# Designing a minibinder for a bacterial lysozyme inhibitor

A glycine marks the middle of this binding site, leaving a gap among the side chains of an otherwise bulky β-strand. It belongs to the target, a bacterial PliI/PliC-like inhibitor of I-type lysozyme. All structures and binding outcomes here are computed, not measured.

Target sequence: MRVLITAMVLLFTTSVHAAEPERFVSKITLPTGNTVVVAEGDFEARSLGSFSVRLYDAAAAPDETTFFTSGLIRPRDGTIEKVMLADIDGNKQPEIIVVVRSVGSGNYLSAHAFSVNKDKLVFRAAVGELAADANPVEALRKAKKSKG

Starting 84-residue binder: ESLFRRLFKNNLPFFFFFFGKFYLADPSEKDGKLTLEITGPDAKFKAEFDDEDGDATFESKNKSYNDLIEPLAEFFYKLFKRLR

This is the structural model for those sequences.
């Protein structure tokens, strides 16, 4: 039996406007009609932090809203350069690909792939330390192929 | 040992106030993953934190508007990383 001991934690927050106007935010619409939002986390260094991927319901009220359904947060080594759709599994369903550029001298790339399964975001694969001019989609495909 | 570490380790529910609203957090741990079920006046969602991969998932449990779900998930993600 779980002992129900309730503690009160007061988190007082004020609206603090940090000078962080250039953090990455991108919205995309999937073929299913779902909206996906990819964003770097607030109040983080540009070179290191986290990002989120958020999925919204396709069957929104007509002209106003979509309901949030599922999201993921992952660490990033660098800043998000772009978001794209590509099929890396060969199943004709596109994955959401988040491409991250390292701030270091080598300008290495990394890429993170996510799929949508019944209104749920699922992390599929990540590749890192790619050469500055690498093709991140091809790298993800190779990583998936080597696993079978 | 911080208060949050003790709350999470012992699966102790707690209330918190976030941007003008009260929430109930119900932590649990299973198979090395920390789960928070968060209930507020206009939202219910579940967050899961994977210690090995350093990532989190969060899912809505009702169809309501709450623009604070992502900020809440991000807050606890960062808190969980510090408790590791």
């Amino acid at each position: 039996m779980r002992v129900l001991i309730t503690a009160m934690v007061l988190l007082f927050t004020t609206s603090v406007h940090a000078a962080e106007p250039e953090r990455f935010v991108s919205k995309i619409t999937l073929p299913t009609g779902n909206t996906v939002v990819v964003a770097e986390g607030d109040f983080e260094a540009r070179s290191l932090g986290s990002f989120s991927v958020r999925l919204y319901d396709a069957a929104a009220a007509p002209d106003e809203t979509t309901f949030f359904t599922s999201g993921l947060i992952r660490p990033r080594d660098g800043t998000i350069e772009k978001v794209m759709l590509a099929d890396i599994d060969g199943n004709k369903q596109p994955e959401i690909i988040v491409v991250v550029r390292s701030v270091g001298s080598g300008n290495y790339l990394s890429a993170h792939a996510f799929s949508v399964n019944k209104d749920k975001l699922v992390f599929r694969a990540a590749v890192g330390e790619l050469a500055a001019d690498a093709n991140p989609v091809e790298a993800l495909r190779k990583a998936k192929k080597s696993k079978g | 040992e911080s208060l949050f570490r003790r709350l999470f380790k012992n699966n102790l529910p707690f209330f918190f106030f976030f941007f003008g609203k009260f929430y109930l957090a119900d932590p649990s741990e299973k198979d090395g993953k920390l789960t928070l079920e968060i209930t507020g006046p206009d939202a219910k969602f579940k967050a899961e934190f994977d210690d090995e991969d350093g990532d989190a998932t969060f899912e809505s449990k009702n169809k309501s508007y709450n623009d604070l779900i992502e900020p809440l998930a991000e807050f606890f993600y960062k808190l969980f990383k510090r408790l590791r």

Target residues are always labelled "target"; all others are the binder's. In the starting model, the backbones of A56, F58 and S60 in strand 5 pair with target I73, G71 and T69, while helix 2 lies alongside. Each variant is made from the template, the best design so far.

## 1. F18->I + D55->N + E59->A + E70->M

In strand 5, D55 and E59 form salt bridges with target R74 and K120. E70 in helix 2 rests on target R54, and F18 in strand 1 has no stable contact. Swapping in these residues is predicted to weaken binding, so the template stays.

N55 hydrogen-bonds to target R74, I18 reaches target T13, and M70 spreads over target R54, F68 and I73. These gains may not repay the loss of both salt bridges and of F58's packing against target R54, F68 and G71.

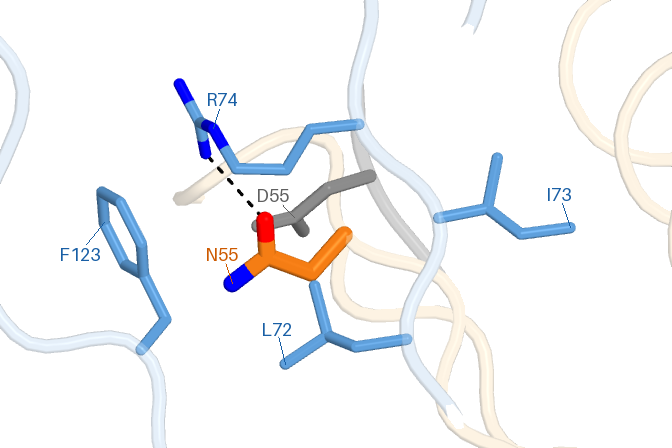
D55->N beside target L72, I73, R74 and F123, with the old side chain gray, the new one orange and target residues blue. Each close-up shows one of several predicted models, with close polar atoms joined by dashes; only those that persist from model to model count as bonds in the text.

## 2. F16->Q + E59->K

F16 in strand 1 has no lasting contact, while E59 pairs with target K120. In this variant, predicted recognition of the target is far poorer.

No reliable pose emerges. Placing lysine opposite target K120 could turn attraction into repulsion, though losing F16 might also disturb the fold.

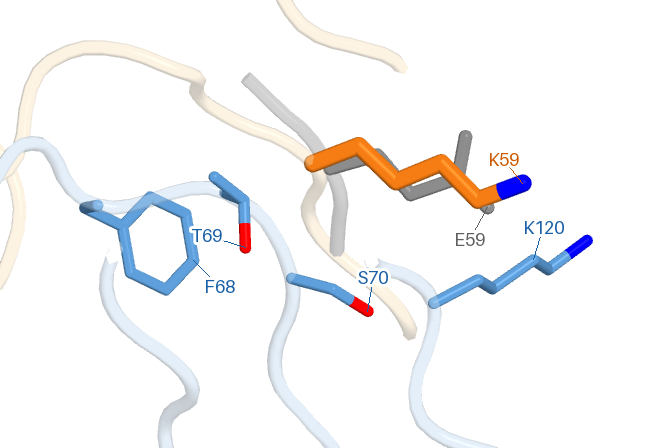
E59->K, overlaid on the template's pose, near target F68, T69, S70 and K120.

## 3. L3->M + F19->N + D53->I + T57->E

T57 in strand 5 lies against target L72. In the loops, F19 meets target T13 and D53 grazes target P75; L3 in helix 1 has no regular partner. With these substitutions, the binder is expected to bind much less tightly.

The complex cannot be modelled with confidence, so contacts offer no explanation. A charge beside hydrophobic target L72 is one possible cost.

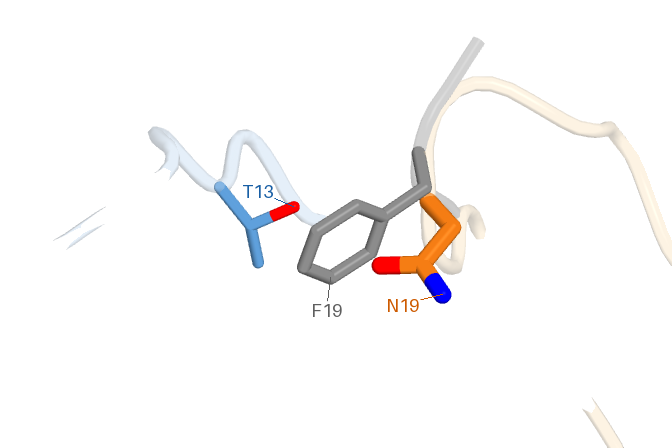
F19->N, overlaid on the template's pose, near target T13.

## 4. Y65->H + E70->L

Loop residue Y65 leans on target F67, and E70 on target R54. Here's the takeaway for this pair: predicted binding improves, and the variant becomes the template.

H65 touches target T65 as well as target F67, and L70 stays against target R54. Leucine may suit the hydrocarbon stem of that arginine, but neither substitution is tested alone. The gain comes even though E59 loses its salt bridge.

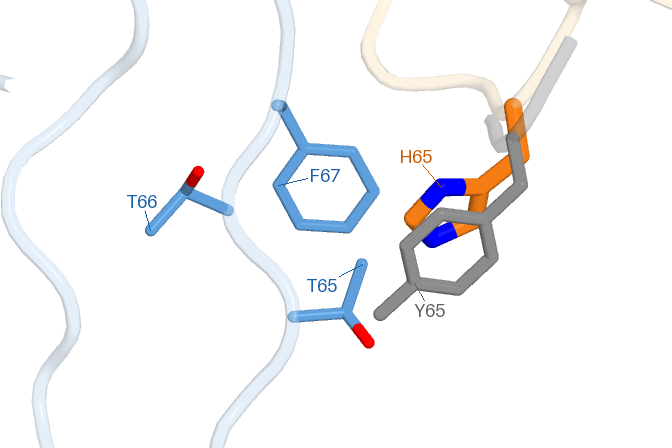
Y65->H beside target T65, T66 and F67.

## 5. N11->Q + P13->S

These loop residues only brush the target, N11 at target R2 and P13 at target L4 and I5. According to the prediction, the pair makes the binder about equally good at holding the target, and it is not kept.

Q11 has no persistent contact and S13 keeps the same light touch, so probably little is at stake in this template.

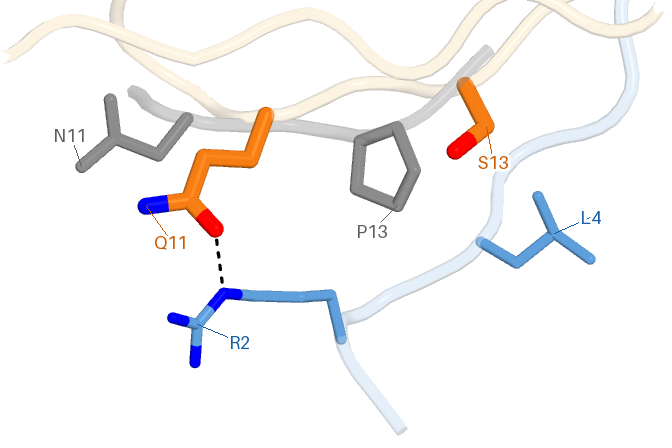
N11->Q + P13->S near target R2 and L4.

## 6. F4->V + A73->W

F4 in helix 1 sits against target M8, and A73 in helix 2 just reaches target I73. Modelled binding after these substitutions is much weaker.

V4 loses the contact. W73 covers target R54, F68, G71 and I73, while F58 stops packing against target G71 and L72. The large indole may be competing for space that F58 already fills.

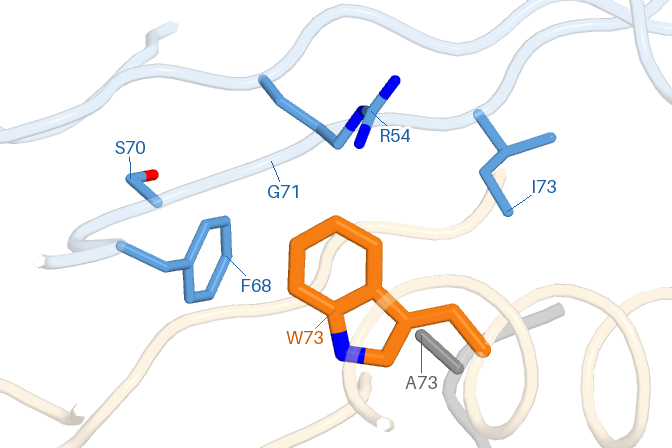
A73->W among target R54, F68, S70, G71 and I73.

## 7. L3->F + F14->Y + A56->Y + F58->Y

F58 nestles among target R54, F68, G71, L72 and I73, next to A56's backbone bond with target I73. F14 in strand 1 skims target I5, and L3 has no stable contact. Swapping in these aromatics is predicted to leave a far weaker binder.

Both strand 5 positions keep their backbone bonds, and Y56 adds packing against target I73, but Y58 loses target R54. Contacts at positions 3 and 14 are unchanged. The hydroxyl of Y58 may fit poorly in this largely nonpolar patch.

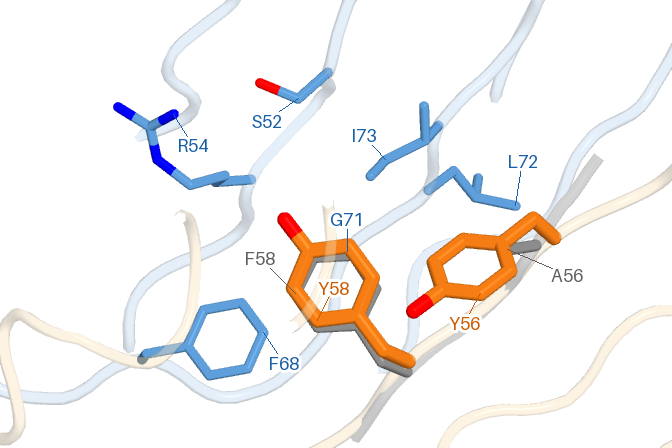
A56->Y + F58->Y with target S52, R54, F68, G71, L72 and I73.

## 8. F4->L + L12->F + D26->E + Y77->A

Y77 in helix 2 covers target S50 and I73, D26 in strand 2 forms a salt bridge with target R2, and F4 meets target M8. Loop residue L12 has no regular partner. In this variant, computed recognition is much poorer.

A77 scarcely reaches target I73, and the other new residues hold no contacts. Losing two aromatic contacts and a salt bridge plausibly explains the drop, in unknown shares.

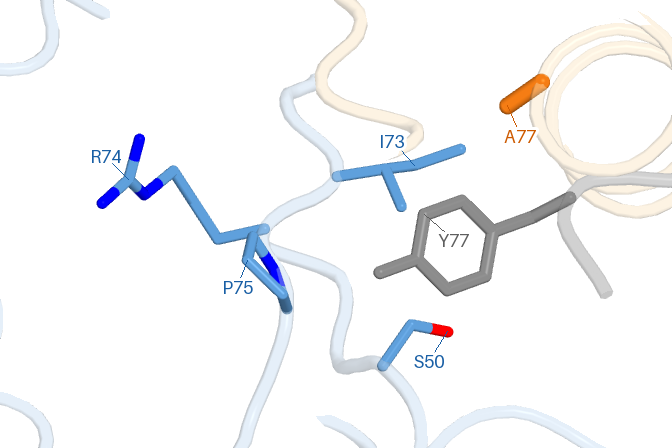
Y77->A near target S50, I73, R74 and P75.

## 9. E59->H + K78->Y

K78 in helix 2 forms a salt bridge with target E44 and hydrogen-bonds to the backbone of target D42. E59 now only grazes target F68, T69, S70 and K120. With this pair, the binder is expected to bind less tightly.

Y78 hydrogen-bonds to target E44 and S50, and H59 rests on target S70 and K120. A neutral tyrosine probably complements the target's acidic loop less well than lysine does.

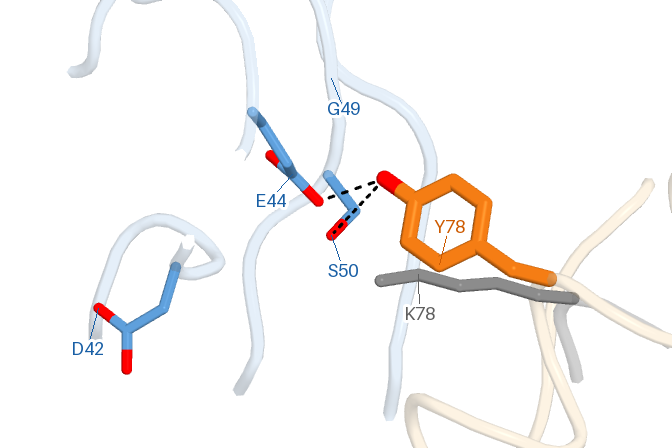
K78->Y beside target D42, E44, G49 and S50.

## 10. T35->V + P41->K + S60->A + H65->S

S60 lies against target F68 and T69, and H65 against target T65 and F67. T35 in strand 3 and P41 in a loop make no lasting contact. The takeaway is that predicted binding improves, and all four substitutions enter the template.

A60 keeps serine's packing and backbone bond, S65 only brushes target F67, and V35 and K41 remain without partners. E59 regains its salt bridge to target K120, and N11 gains a backbone hydrogen bond with target R2. Alanine may suit the neighbouring target F68 ring, but indirect effects could matter as much.

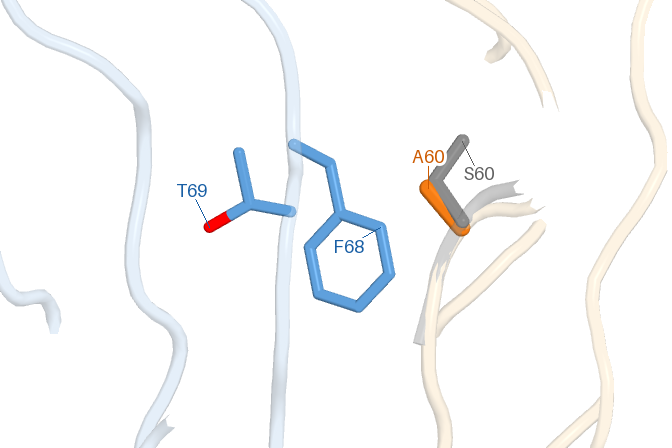
S60->A against target F68 and T69.

## 11. L3->A + F18->N + F19->N + E74->F

E74 in helix 2 sits near the like charge of target D42. F19 meets target S15, F18 skims target L10, and L3 has no stable contact. According to the prediction, this set makes the binder far worse at holding the target.

F74 replaces the charge conflict with packing against target G41, S52 and I73. N18 hydrogen-bonds to target T13, N19 makes only glancing contacts, and A3 makes none. These contacts do not explain so large a drop; losing adjacent phenylalanines might unsettle strand 1.

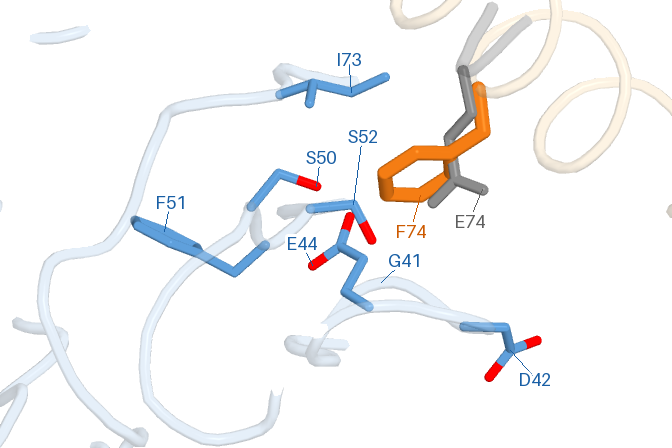
E74->F near target G41, D42, E44, S52 and I73.

## 12. N11->D + F16->L + A56->I + F58->L

F58 fills the patch around target G71, and A56 pairs with target I73. N11 bonds to target R2, and F16 lightly touches target V9. Binding after these substitutions is predicted to be weaker.

D11 and L16 lose their contacts. Strand pairing survives at I56 and L58, and L58 adds a backbone hydrogen bond with target S70, but it gives up target R54, L72 and I73. Leucine seems unable to span the patch as the ring does.

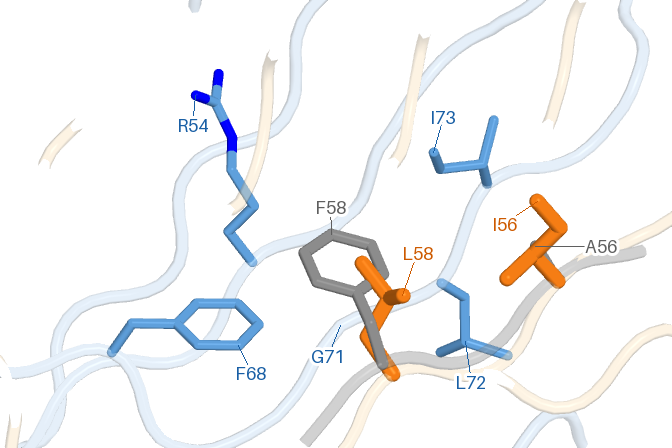
A56->I + F58->L with target R54, F68, G71, L72 and I73.

## 13. L3->E + F17->S + F18->I + L70->N

L70 rests on target S52 and R54, and F17 in strand 1 on target V9. F18 grazes target L10, while L3 has no regular partner. Swapping in this set is expected to weaken binding greatly.

The binder shifts position. N70 retains only target R54, S17 brushes target L10 and F12, and I18 meets target F12. F58 loses target R54, and Y77 loses target S50. Making three hydrophobic positions polar may loosen both the interface and the fold.

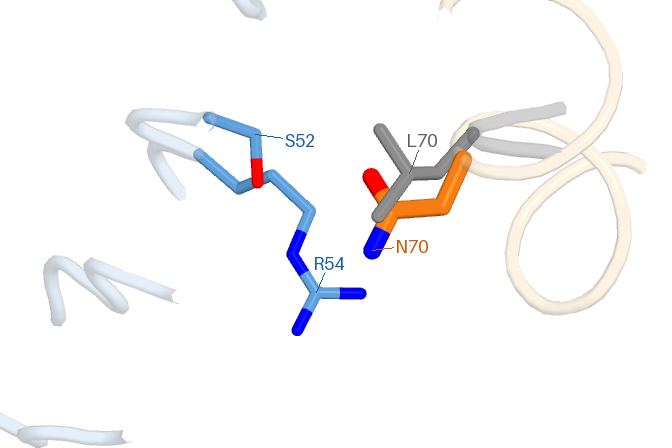
L70->N beside target S52 and R54.

## 14. L7->I + P13->Y + F19->L + F58->M

P13 lies against target R2, F19 against target S15, and F58 over the target G71 patch. L7 in helix 1 has no persistent contact. In this variant, modelled recognition is far poorer.

Y13 gains hydrogen bonds with target R2 and I5, L19 just reaches target L11, and I7 stays unengaged. M58 keeps most of the ring's partners but loses target R54. A flexible chain may fill the patch less well, though the contacts hardly account for the size of the loss.

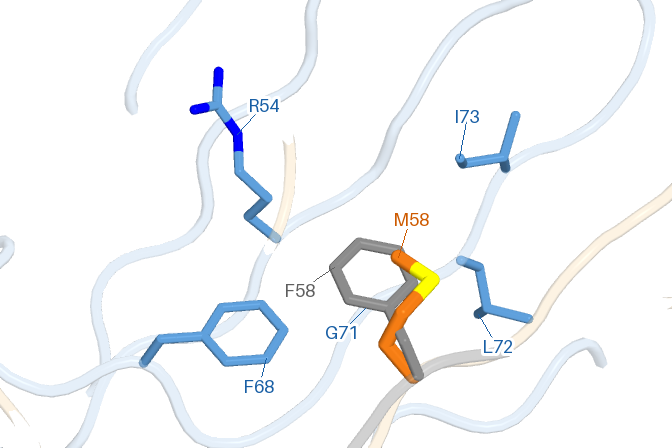
F58->M among target R54, F68, G71, L72 and I73.

## 15. D26->E + A56->I

D26 forms a salt bridge with target R2, and A56 bonds to target I73 through its backbone. With this pair, the binder is expected to bind less tightly.

E26 loses the bridge despite keeping the charge, suggesting that length matters. I56 adds packing against target I73, but F58 loses target R54, so the branched side chain may nudge the strand out of its preferred fit.

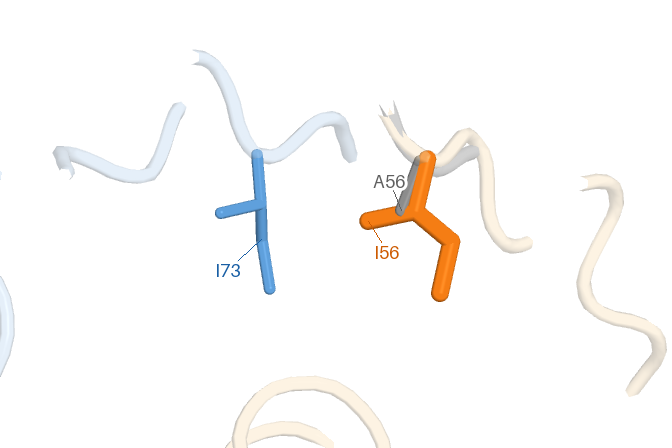
A56->I beside target I73.

## 16. F14->W + F18->V

Both strand 1 residues make faint contacts, F14 with target I5 and F18 with target L10. The takeaway here is that predicted binding deteriorates sharply.

W14 settles against target I5 and V18 skims target V9, but the binder moves and N11 loses its bond with target R2. The phenylalanines may help shape the binder more than their light contacts suggest.

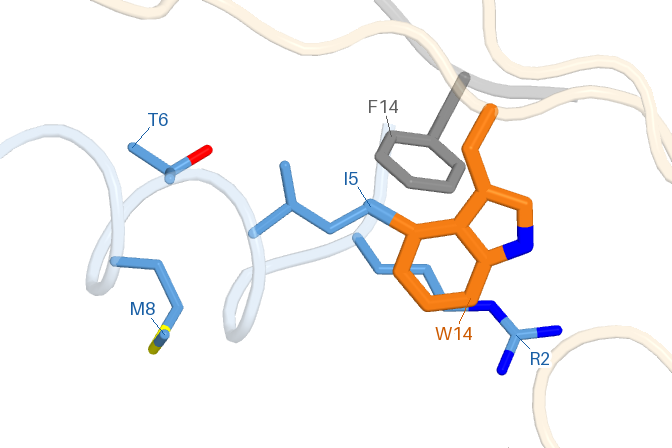
F14->W near target R2, I5, T6 and M8.

## 17. A56->V + T57->L + F58->M + Y77->T

A56, T57 and F58 run along target I73, L72 and G71, while Y77 covers target S50 and I73. According to the prediction, these substitutions make the binder much worse at holding the target.

Strand pairing persists, V56 packs against target I73, and L57 keeps target L72. However, M58 again misses target R54, and T77 only grazes target I73. Added aliphatic bulk apparently cannot replace the two rings.

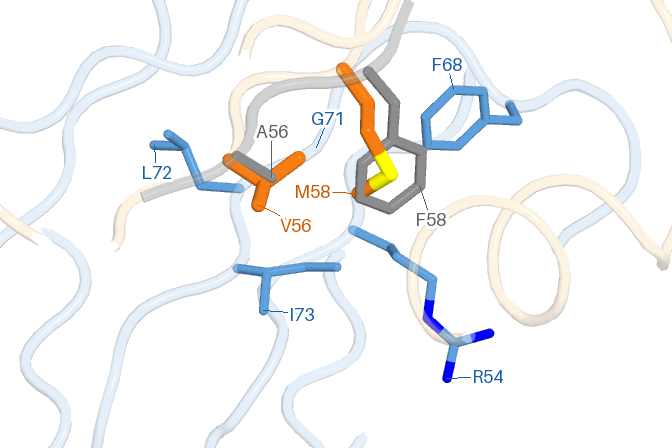
A56->V + F58->M with target R54, F68, G71, L72 and I73.

## The resulting design

Variant 10 is the best overall, with predicted binding far better than the start. Relative to the starting sequence, it carries T35->V + P41->K + S60->A + Y65->S + E70->L.

Final sequence: ESLFRRLFKNNLPFFFFFFGKFYLADPSEKDGKLVLEITGKDAKFKAEFDDEDGDATFEAKNKSSNDLILPLAEFFYKLFKRLR

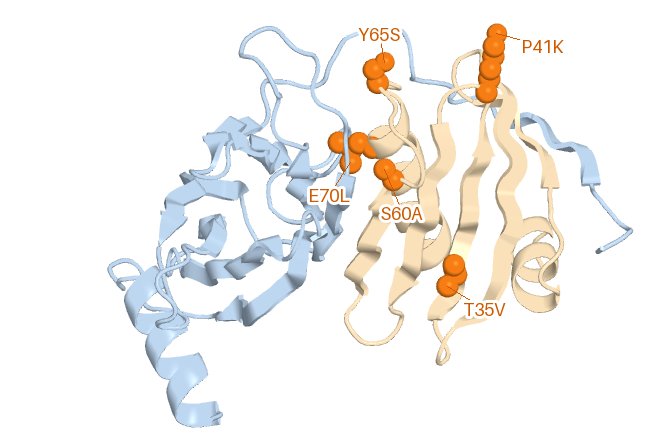
The final complex, with the target pale blue, the binder pale orange and side chains that differ from the start as orange spheres.

## What this target wants

The predictions favor a strand paired with target T69, G71 and I73, with phenylalanine at position 58 flanked by small residues at 56 and 60. On helix 2, they favor leucine at 70 against target R54, an aromatic at 77 over target S50 and I73, and a positive charge at 78 for target E44. Acidic D26, D55 and E59 complement target R2, R74 and K120.

The predictions argue against replacing F58, crowding it from positions 56 or 73, putting a positive charge at 59, lengthening D26, or removing phenylalanines in and around strand 1. Because substitutions always come in groups, each preference is an inference. Across the variants, new contacts seldom improve predicted binding when they come at the expense of the central aromatic packing.